An exposed β-sheet poses a mixed chemical problem: its edge offers backbone hydrogen bonds, while its face sets greasy and aromatic side chains among polar and charged ones. The site on this target, a bacterial DUF2249 domain-containing protein, is of that kind. A 94-residue minibinder meets it by laying its first helix across the sheet and pairing its fourth strand with the edge. All structures here are predictions, and binding effects are computed from them rather than measured.

Target sequence: MSFMTADQAKILSDVANLNIEMYKPRLAQLIEDNARLGNTAVLTVFPKHLPLEEIRGLSAELTELGYNVRFEVQEFYYSFNVYWL

Starting binder, the first running best: SSLFEAADRLAEEMMDALARVRKEYGSESEEAAEKLREALEEVARRNGFTIVSVEREGRKYLFELKDEEGNTFTVKADFGEPEGVTIAMRKNRQ

Backbone model:
Amino acid sequence: MSFMTADQAKILSDVANLNIEMYKPRLAQLIEDNARLGNTAVLTVFPKHLPLEEIRGLSAELTELGYNVRFEVQEFYYSFNVYWL
Amino acid sequence: SSLFEAADRLAEEMMDALARVRKEYGSESEEAAEKLREALEEVARRNGFTIVSVEREGRKYLFELKDEEGNTFTVKADFGEPEGVTIAMRKNRQ
């Protein structure tokens, strides 16, 4: 097996860093773990390199499932707060 | 509602405090850890929360906070990570 080129590696990492699917499992686990503990919200962040449309899509997905979702575009991150009161 | 707004504000200020401490003191020193604890305590107090407990495990702090309505907030802050604050809230239903 040969190594990929640095340019190929850069392209792959750039594409991966635009993909919210790398972050959704962590949020899903946070929600489940905290719900099992009796908590009723998780307030967290997403990195600013994710496209805003991906954040909006995740918010819409969770809203369809019955969560109250509040997110904001901040200077260095997205705030992303999920409530199931 | 005012609960969502208060929780949103707490989270924003805690996350901003982590970012500022990391920028000024880095992420690897005992000085950075102490400055983080102080900053997070100030955020909690200025926003009207009672600090129920503060624990540390390595680079991580665990704060238990309570507001005047009895809602509880568990703040996990890992000063080794740039996005290292997560908050869980339990609404008081009593």
């Amino acid at each position: 097996m040969s190594f990929m080129t640095a340019d190929q590696a850069k392209i792959l990492s750039d594409v991966a860093n635009l993909n919210i699917e790398m972050y959704k499992p962590r949020l899903a686990q946070l929600i489940e773990d905290n719900a099992r503990l009796g908590n009723t919200a998780v307030l967290t962040v997403f990195p600013k390199h994710l496209p805003l449309e991906e954040i909006r899509g995740l918010s819409a997905e969770l809203t369809e499932l019955g969560y109250n979702v509040r997110f904001e575009v901040q200077e260095f991150y997205y705030s992303f707060n999920v409530y199931w009161l | 509602s005012s609960l969502f707004e208060a929780a949103d504000r707490l989270a924003e200020e805690m996350m901003d405090a982590l970012a500022r401490v990391r920028k000024e003191y880095g992420s690897e020193s005992e000085e950075a850890a102490e400055k983080l604890r102080e900053a997070l305590e100030e955020v909690a107090r200025r926003n009207g929360f009672t600090i129920v407990s503060v624990e540390r495990e390595g680079r991580k702090y665990l704060f238990e906070l309570k507001d005047e309505e009895g809602n509880t907030f568990t703040v996990k802050a890992d000063f080794g990570e740039p996005e290292g604050v997560t908050i869980a809230m339990r609404k008081n239903r009593q």

Q: Binder Glu12, on the first helix, only grazes target Gln74 and Tyr77. Does Glu12Asn make this a better binder?

A: Yes, it is predicted to, and the variant becomes the running best. Asn12 hydrogen-bonds to target Glu72 and makes a backbone hydrogen bond with target Tyr77. The swap also removes a negative charge near Glu72, so relief of repulsion may explain the gain.

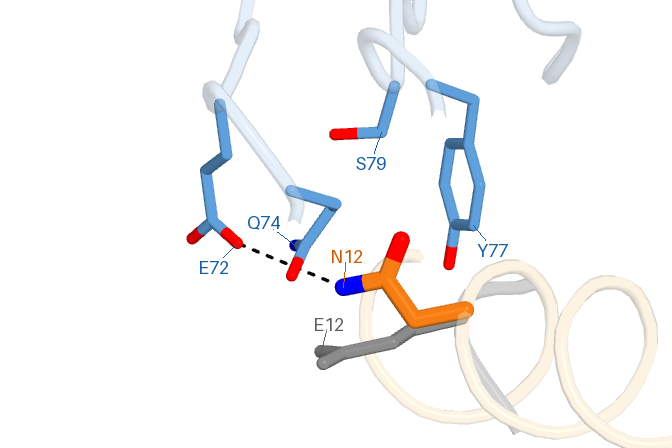
Glu12Asn, with the old side chain gray, the new one orange, and target Glu72, Gln74, Tyr77 and Ser79 blue. The close-ups each come from a single predicted structure, whose polar contacts are dashed; the text goes by what most predictions agree on, which may be fewer bonds.

Q: Binder Asn12 now bonds with target Glu72 and Tyr77. Is binding enhanced by the Asn12Ser variant?

A: No, predicted binding is essentially unaltered, and Asn12 stays. Ser12 merely brushes target Gln74 and Tyr77, while binder Arg90 gains contact with target Asn39. Since serine does about as well without asparagine's bonds, being rid of glutamate probably matters more than making them.

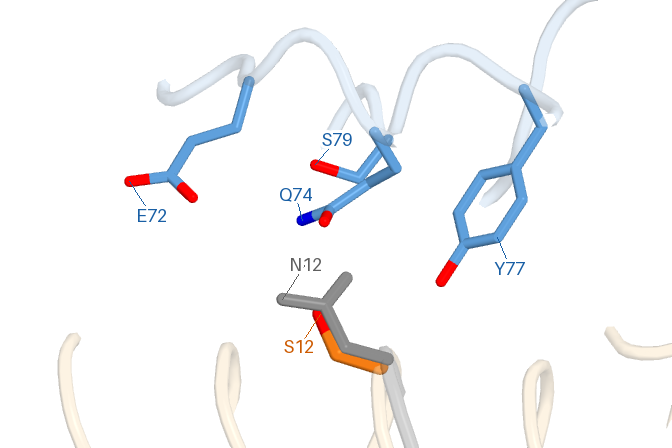
Asn12Ser beside target Glu72, Gln74, Tyr77 and Ser79.

Q: Binder Ala7, in the helix, rests against target Tyr83. True or false: the Ala7Ile variant binds less tightly than the running best.

A: True, it is predicted to bind far less tightly, so Ala7 stays. No reliable arrangement of the complex emerges. A plausible reading is that the helix lies too close to the tyrosine ring to admit a bulky, branched side chain.

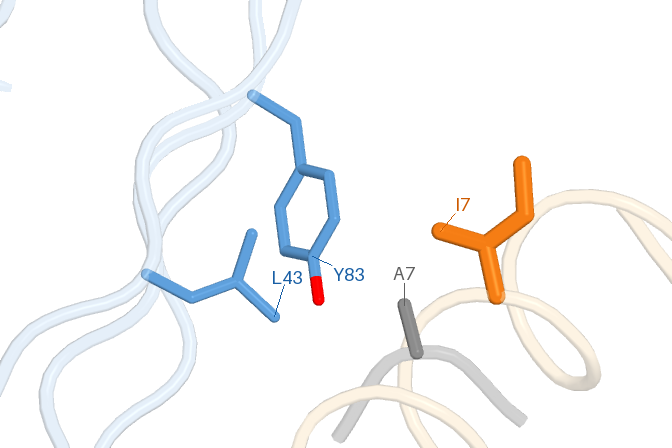
Ala7Ile with target Leu43 and Tyr83.

Q: Binder Asp8, next along the helix, lies against target Arg70, forms a salt bridge with it, and hydrogen-bonds to target Asn81 and Tyr83. What is the expected outcome of Asp8Val relative to the running best?

A: Binding is likely to be severely impaired, and the swap is dropped. The binder can no longer be placed with confidence. Valine offers neither charge nor side-chain hydrogen bonds, which presumably leaves these polar target groups without a partner.

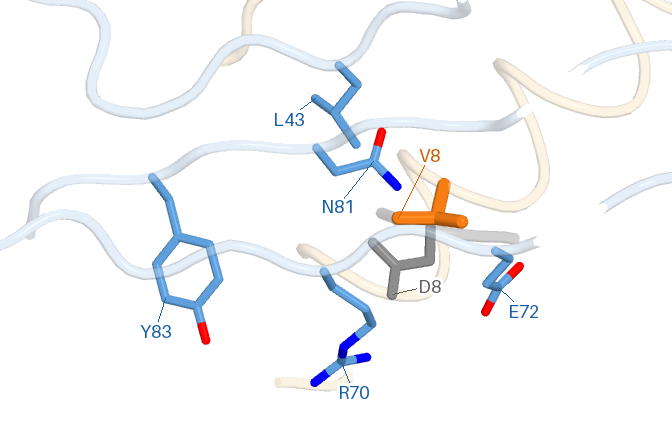
Asp8Val among target Leu43, Arg70, Glu72, Asn81 and Tyr83.

Q: Binder Asp16, further along the helix, hydrogen-bonds to target Tyr77. Does Asp16Tyr make a better binder?

A: No, a worse one by prediction, so Asp16 stays. Tyr16 leans on target Tyr77 and bonds to the backbone of target Glu75, while binder Asn12 trades its bond to target Glu72 for one to Tyr77. The added ring apparently does not repay the loss of aspartate's hydrogen bond.

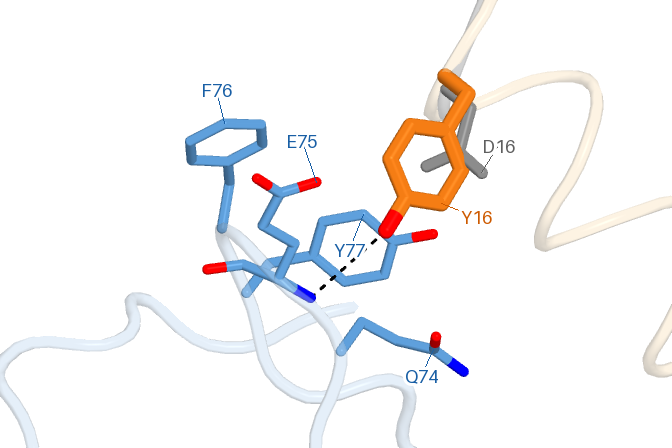
Asp16Tyr near target Gln74, Glu75, Phe76 and Tyr77.

Q: Binder Phe4, early in the helix, contacts target Asn68, Arg70, Tyr83 and Leu85, with a backbone hydrogen bond to Tyr83. Is binding enhanced by Phe4Ile?

A: Yes, computed binding is enhanced, and this becomes the running best. Ile4 keeps all those contacts except Asn68, and binder Asn12 loses its bond to target Glu72. The contacts alone do not explain the gain, though a smaller aliphatic side chain may seat more comfortably than the ring.

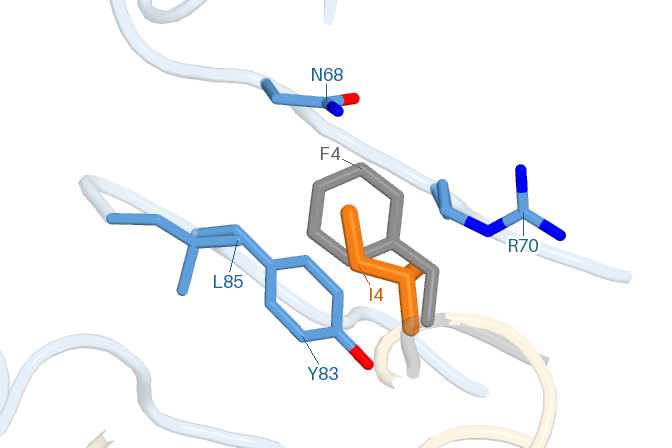
Phe4Ile with target Asn68, Arg70, Tyr83 and Leu85.

Q: Binder Asp8 still engages target Arg70, Asn81 and Tyr83. True or false: the Asp8His variant binds less tightly than the running best.

A: True, modelled binding is far weaker, and Asp8 stays. His8 touches target Arg70 and Glu72 and hydrogen-bonds to Glu72 and Asn81, but the salt bridge and the Tyr83 bond vanish, and binder Ile4 loses Arg70. Polarity alone seems a poor substitute for a compact negative charge.

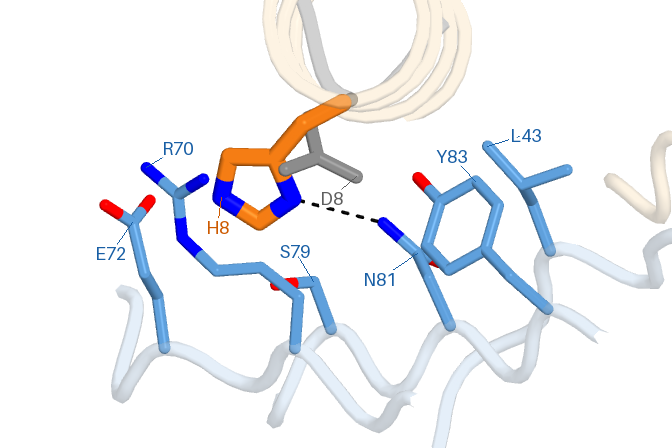
Asp8His among target Arg70, Glu72, Asn81 and Tyr83.

Q: Binder Glu5, in the helix, has only glancing contact with target Arg70. What binding outcome is expected of Glu5Val?

A: It is likely impaired relative to the running best, which keeps Glu5. Val5 is just as peripheral, so the contacts offer no explanation. Valine's low preference for helices may be the cost.

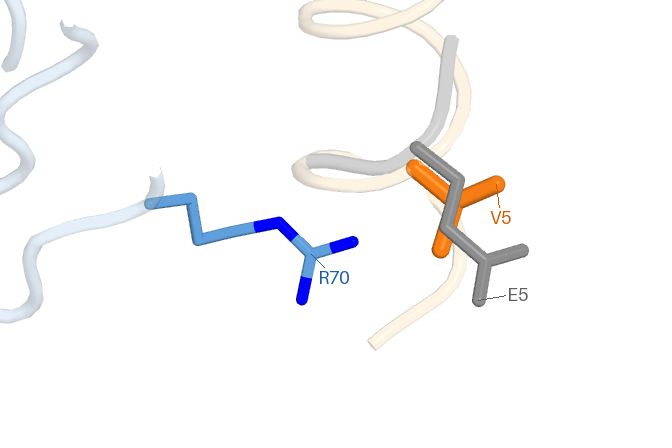
Glu5Val beside target Arg70.

Q: The same binder Glu5, at the fringe of target Arg70, has its charge reversed in Glu5Arg. Does that make a better binder?

A: No, it is predicted to be about the same, and Glu5 remains. Arg5 likewise only skims target Arg70. Charge appears unimportant here, and what glutamate and arginine share is a long, polar side chain that suits an exposed helix.

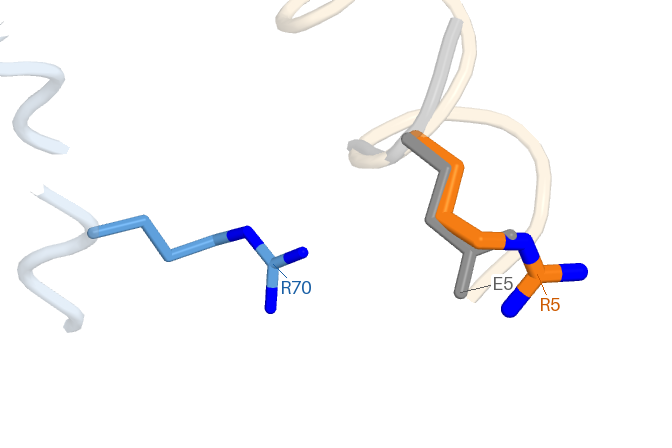
Glu5Arg beside target Arg70.

Q: Binder Met89, on the fourth strand, pairs its backbone with target Thr40 and Ala41 and nestles against target Ala41 and Tyr83. Is binding enhanced by Met89Val?

A: No, predicted binding is greatly diminished, so Met89 stays. Val89 preserves the backbone bonds and the Ala41 contact but no longer reaches Tyr83. Although valine generally suits strands, this position seems to need methionine's length.

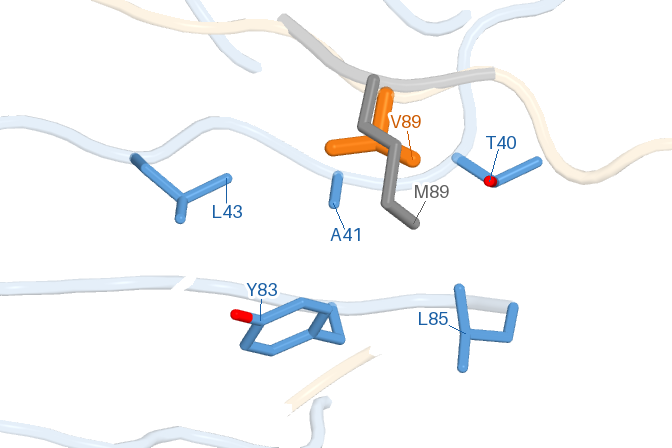
Met89Val with target Thr40, Ala41, Leu43, Tyr83 and Leu85.

Q: Binder Ile4 sits against target Arg70, Tyr83 and Leu85. True or false: the Ile4Val variant binds less tightly than the running best.

A: False; computed binding is roughly equal, and Ile4 is retained. Val4 gives up target Leu85 but keeps Arg70 and Tyr83, including the backbone bond. This suggests that a modest branched side chain suffices and that reaching Leu85 adds little.

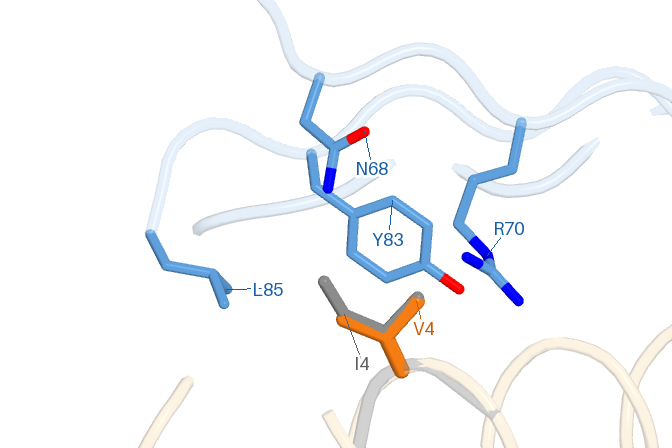
Ile4Val with target Asn68, Arg70, Tyr83 and Leu85.

Q: Binder Asp8 pairs its charge with target Arg70 and bonds to target Asn81 and Tyr83. How is Asp8Tyr expected to compare with the running best?

A: Binding is likely much impaired, and the swap is set aside. Tyr8 contacts target Arg70 and Glu72 and hydrogen-bonds to Glu72, but aspartate's polar links are all gone. Binder Ile4 also loses Arg70, hinting that the large ring disturbs its neighbours.

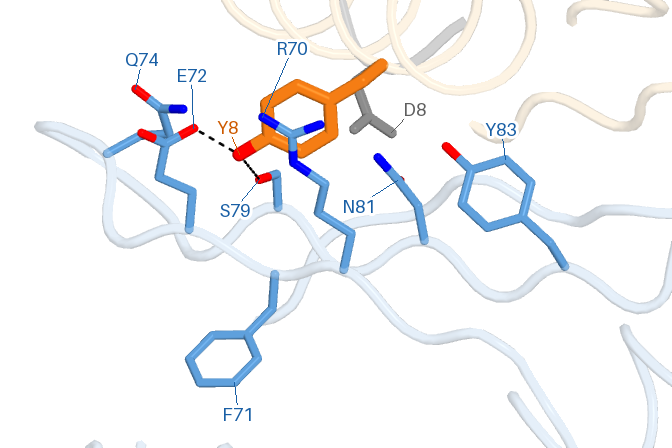
Asp8Tyr among target Arg70, Glu72, Ser79, Asn81 and Tyr83.

Q: Binder Ala11, in the helix, touches target Leu43. Does Ala11Asp make a better binder?

A: No, the prediction is a worse one, and Ala11 stays. Asp11 still meets Leu43, but other contacts shift. Binder Met15 and Glu83 lose target Val45, and binder Asp16 loses its bond to target Tyr77. Binder Leu3, Ile4 and Glu83 pick up target Leu85, Asn68 and Tyr77, respectively. Pressing a charge against leucine probably strips away its water with no polar partner in return.

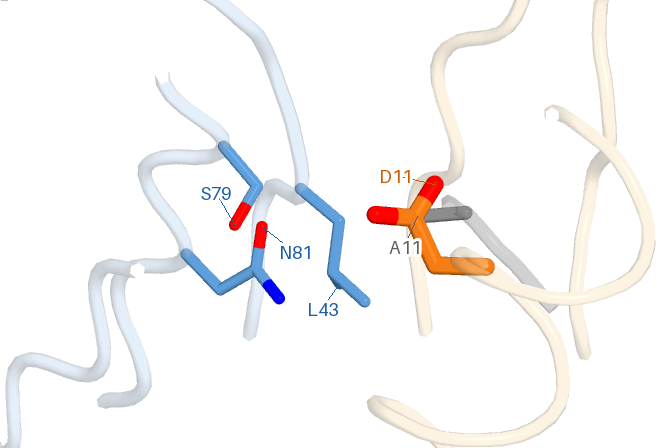
Ala11Asp near target Leu43, Ser79 and Asn81.

Q: Binder Asp16 holds its hydrogen bond to target Tyr77 in the running best. Is binding enhanced by Asp16Ile?

A: No, modelled binding is diminished, and Asp16 is kept. Ile16 finds no lasting contact with the target, although binder Asn12 gains a hydrogen bond to Tyr77. As with tyrosine here, losing aspartate's own bond is the likely cost.

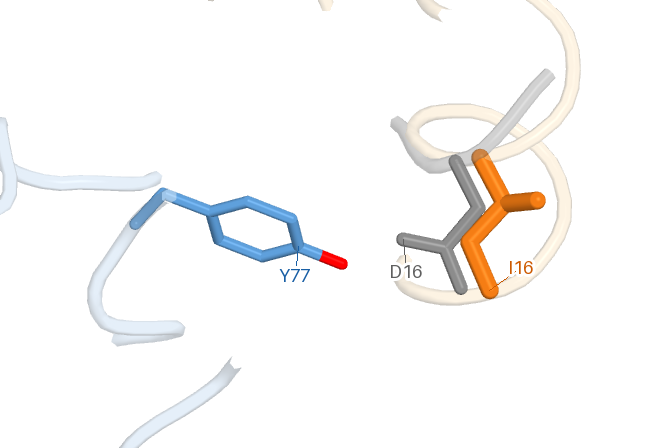
Asp16Ile beside target Tyr77.

Q: Binder Arg90, on the fourth strand, lies against Gly38 in a target loop. True or false: the Arg90Glu variant binds less tightly than the running best.

A: True, and the predicted loss is large, so Arg90 stays. The variant yields no trustworthy pose from which to read contacts. In the starting design, this arginine hydrogen-bonds to the backbone of target Leu37 and Gly38, whose carbonyl oxygens may welcome a positive group and repel a negative one.

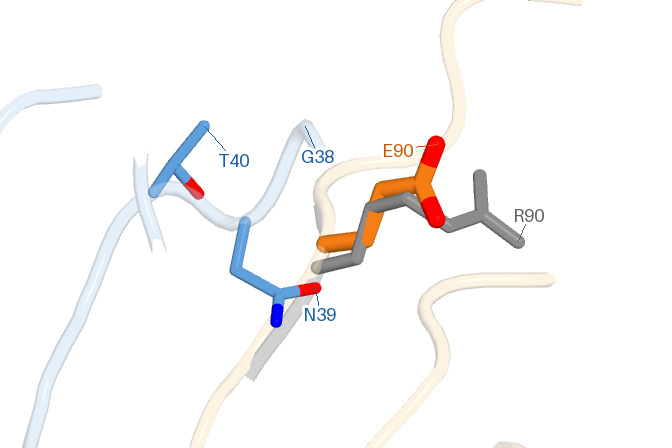
Arg90Glu near target Gly38, Asn39 and Thr40.

Q: Binder Ala19, in the helix, makes no consistent contact with the target. What binding outcome is expected of Ala19Ile?

A: It is likely improved, and the variant becomes the running best. Ile19 settles against target Phe76 and Tyr77. The larger hydrophobic side chain appears to span a gap that alanine cannot, extending the interface onto this aromatic loop.

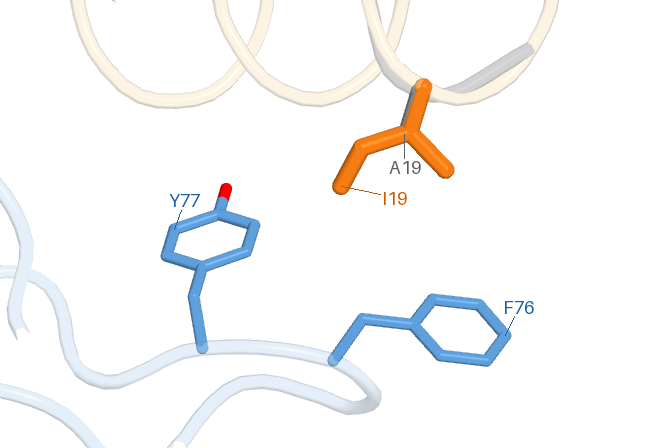
Ala19Ile with target Phe76 and Tyr77.

Q: Binder Asp8 retains its salt bridge to target Arg70 and its bonds to target Asn81 and Tyr83. Does Asp8Thr make a better binder?

A: No, a worse one by prediction, and Asp8 stays. Thr8 keeps both hydrogen bonds but loses Arg70, while binder Asn12 gains a bond to target Ser79. The setback is milder than with valine, histidine or tyrosine, albeit against a different running best. This suggests that the hydrogen bonds and the salt bridge each contribute.

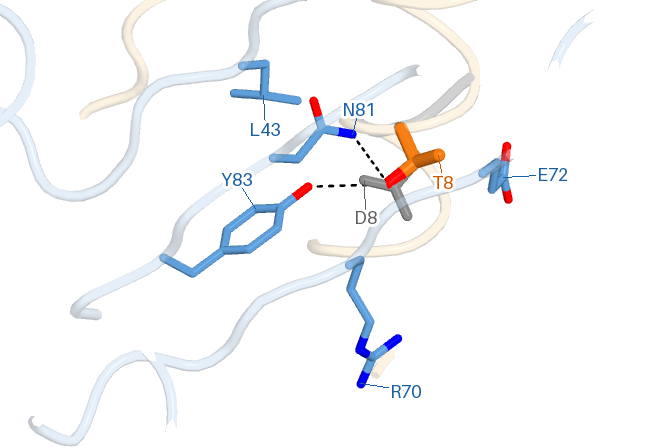
Asp8Thr among target Leu43, Arg70, Glu72, Asn81 and Tyr83.

The best design overall is Phe4Ile+Glu12Asn+Ala19Ile. Its interface is confidently modelled, and its predicted binding is far better than that of the starting binder.

Final sequence: SSLIEAADRLANEMMDALIRVRKEYGSESEEAAEKLREALEEVARRNGFTIVSVEREGRKYLFELKDEEGNTFTVKADFGEPEGVTIAMRKNRQ

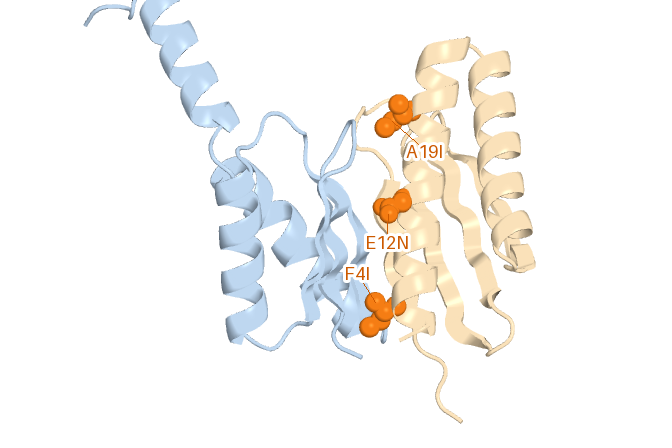
The whole final complex, with the target pale blue, the binder pale orange, and the side chains of Phe4Ile+Glu12Asn+Ala19Ile as orange spheres.

For this target, the predictions favor a binder helix that carries aspartate at position 8, where one short, charged side chain engages target Arg70, Asn81 and Tyr83. Around it they favor alanine at binder positions 7 and 11, against target Tyr83 and Leu43, and isoleucine or valine at position 4. Toward the target's Phe76 and Tyr77, they favor a small, neutral polar residue at binder position 12, aspartate at 16 and a hydrophobic side chain such as isoleucine at 19. Binder position 5 accepts either charge.

Along the sheet edge, the modelled binder pairs the backbone of its Ile87 and Met89 with target Leu43, Ala41 and Thr40. Here the predictions favor a hydrophobic side chain at binder position 89 long enough to reach target Tyr83, and arginine at 90 beside target Gly38. In the binder they argue against replacing the aspartates at 8 and 16, adding bulk at 7, putting valine at 5 or 89, and placing a negative charge at 11, 12 or 90.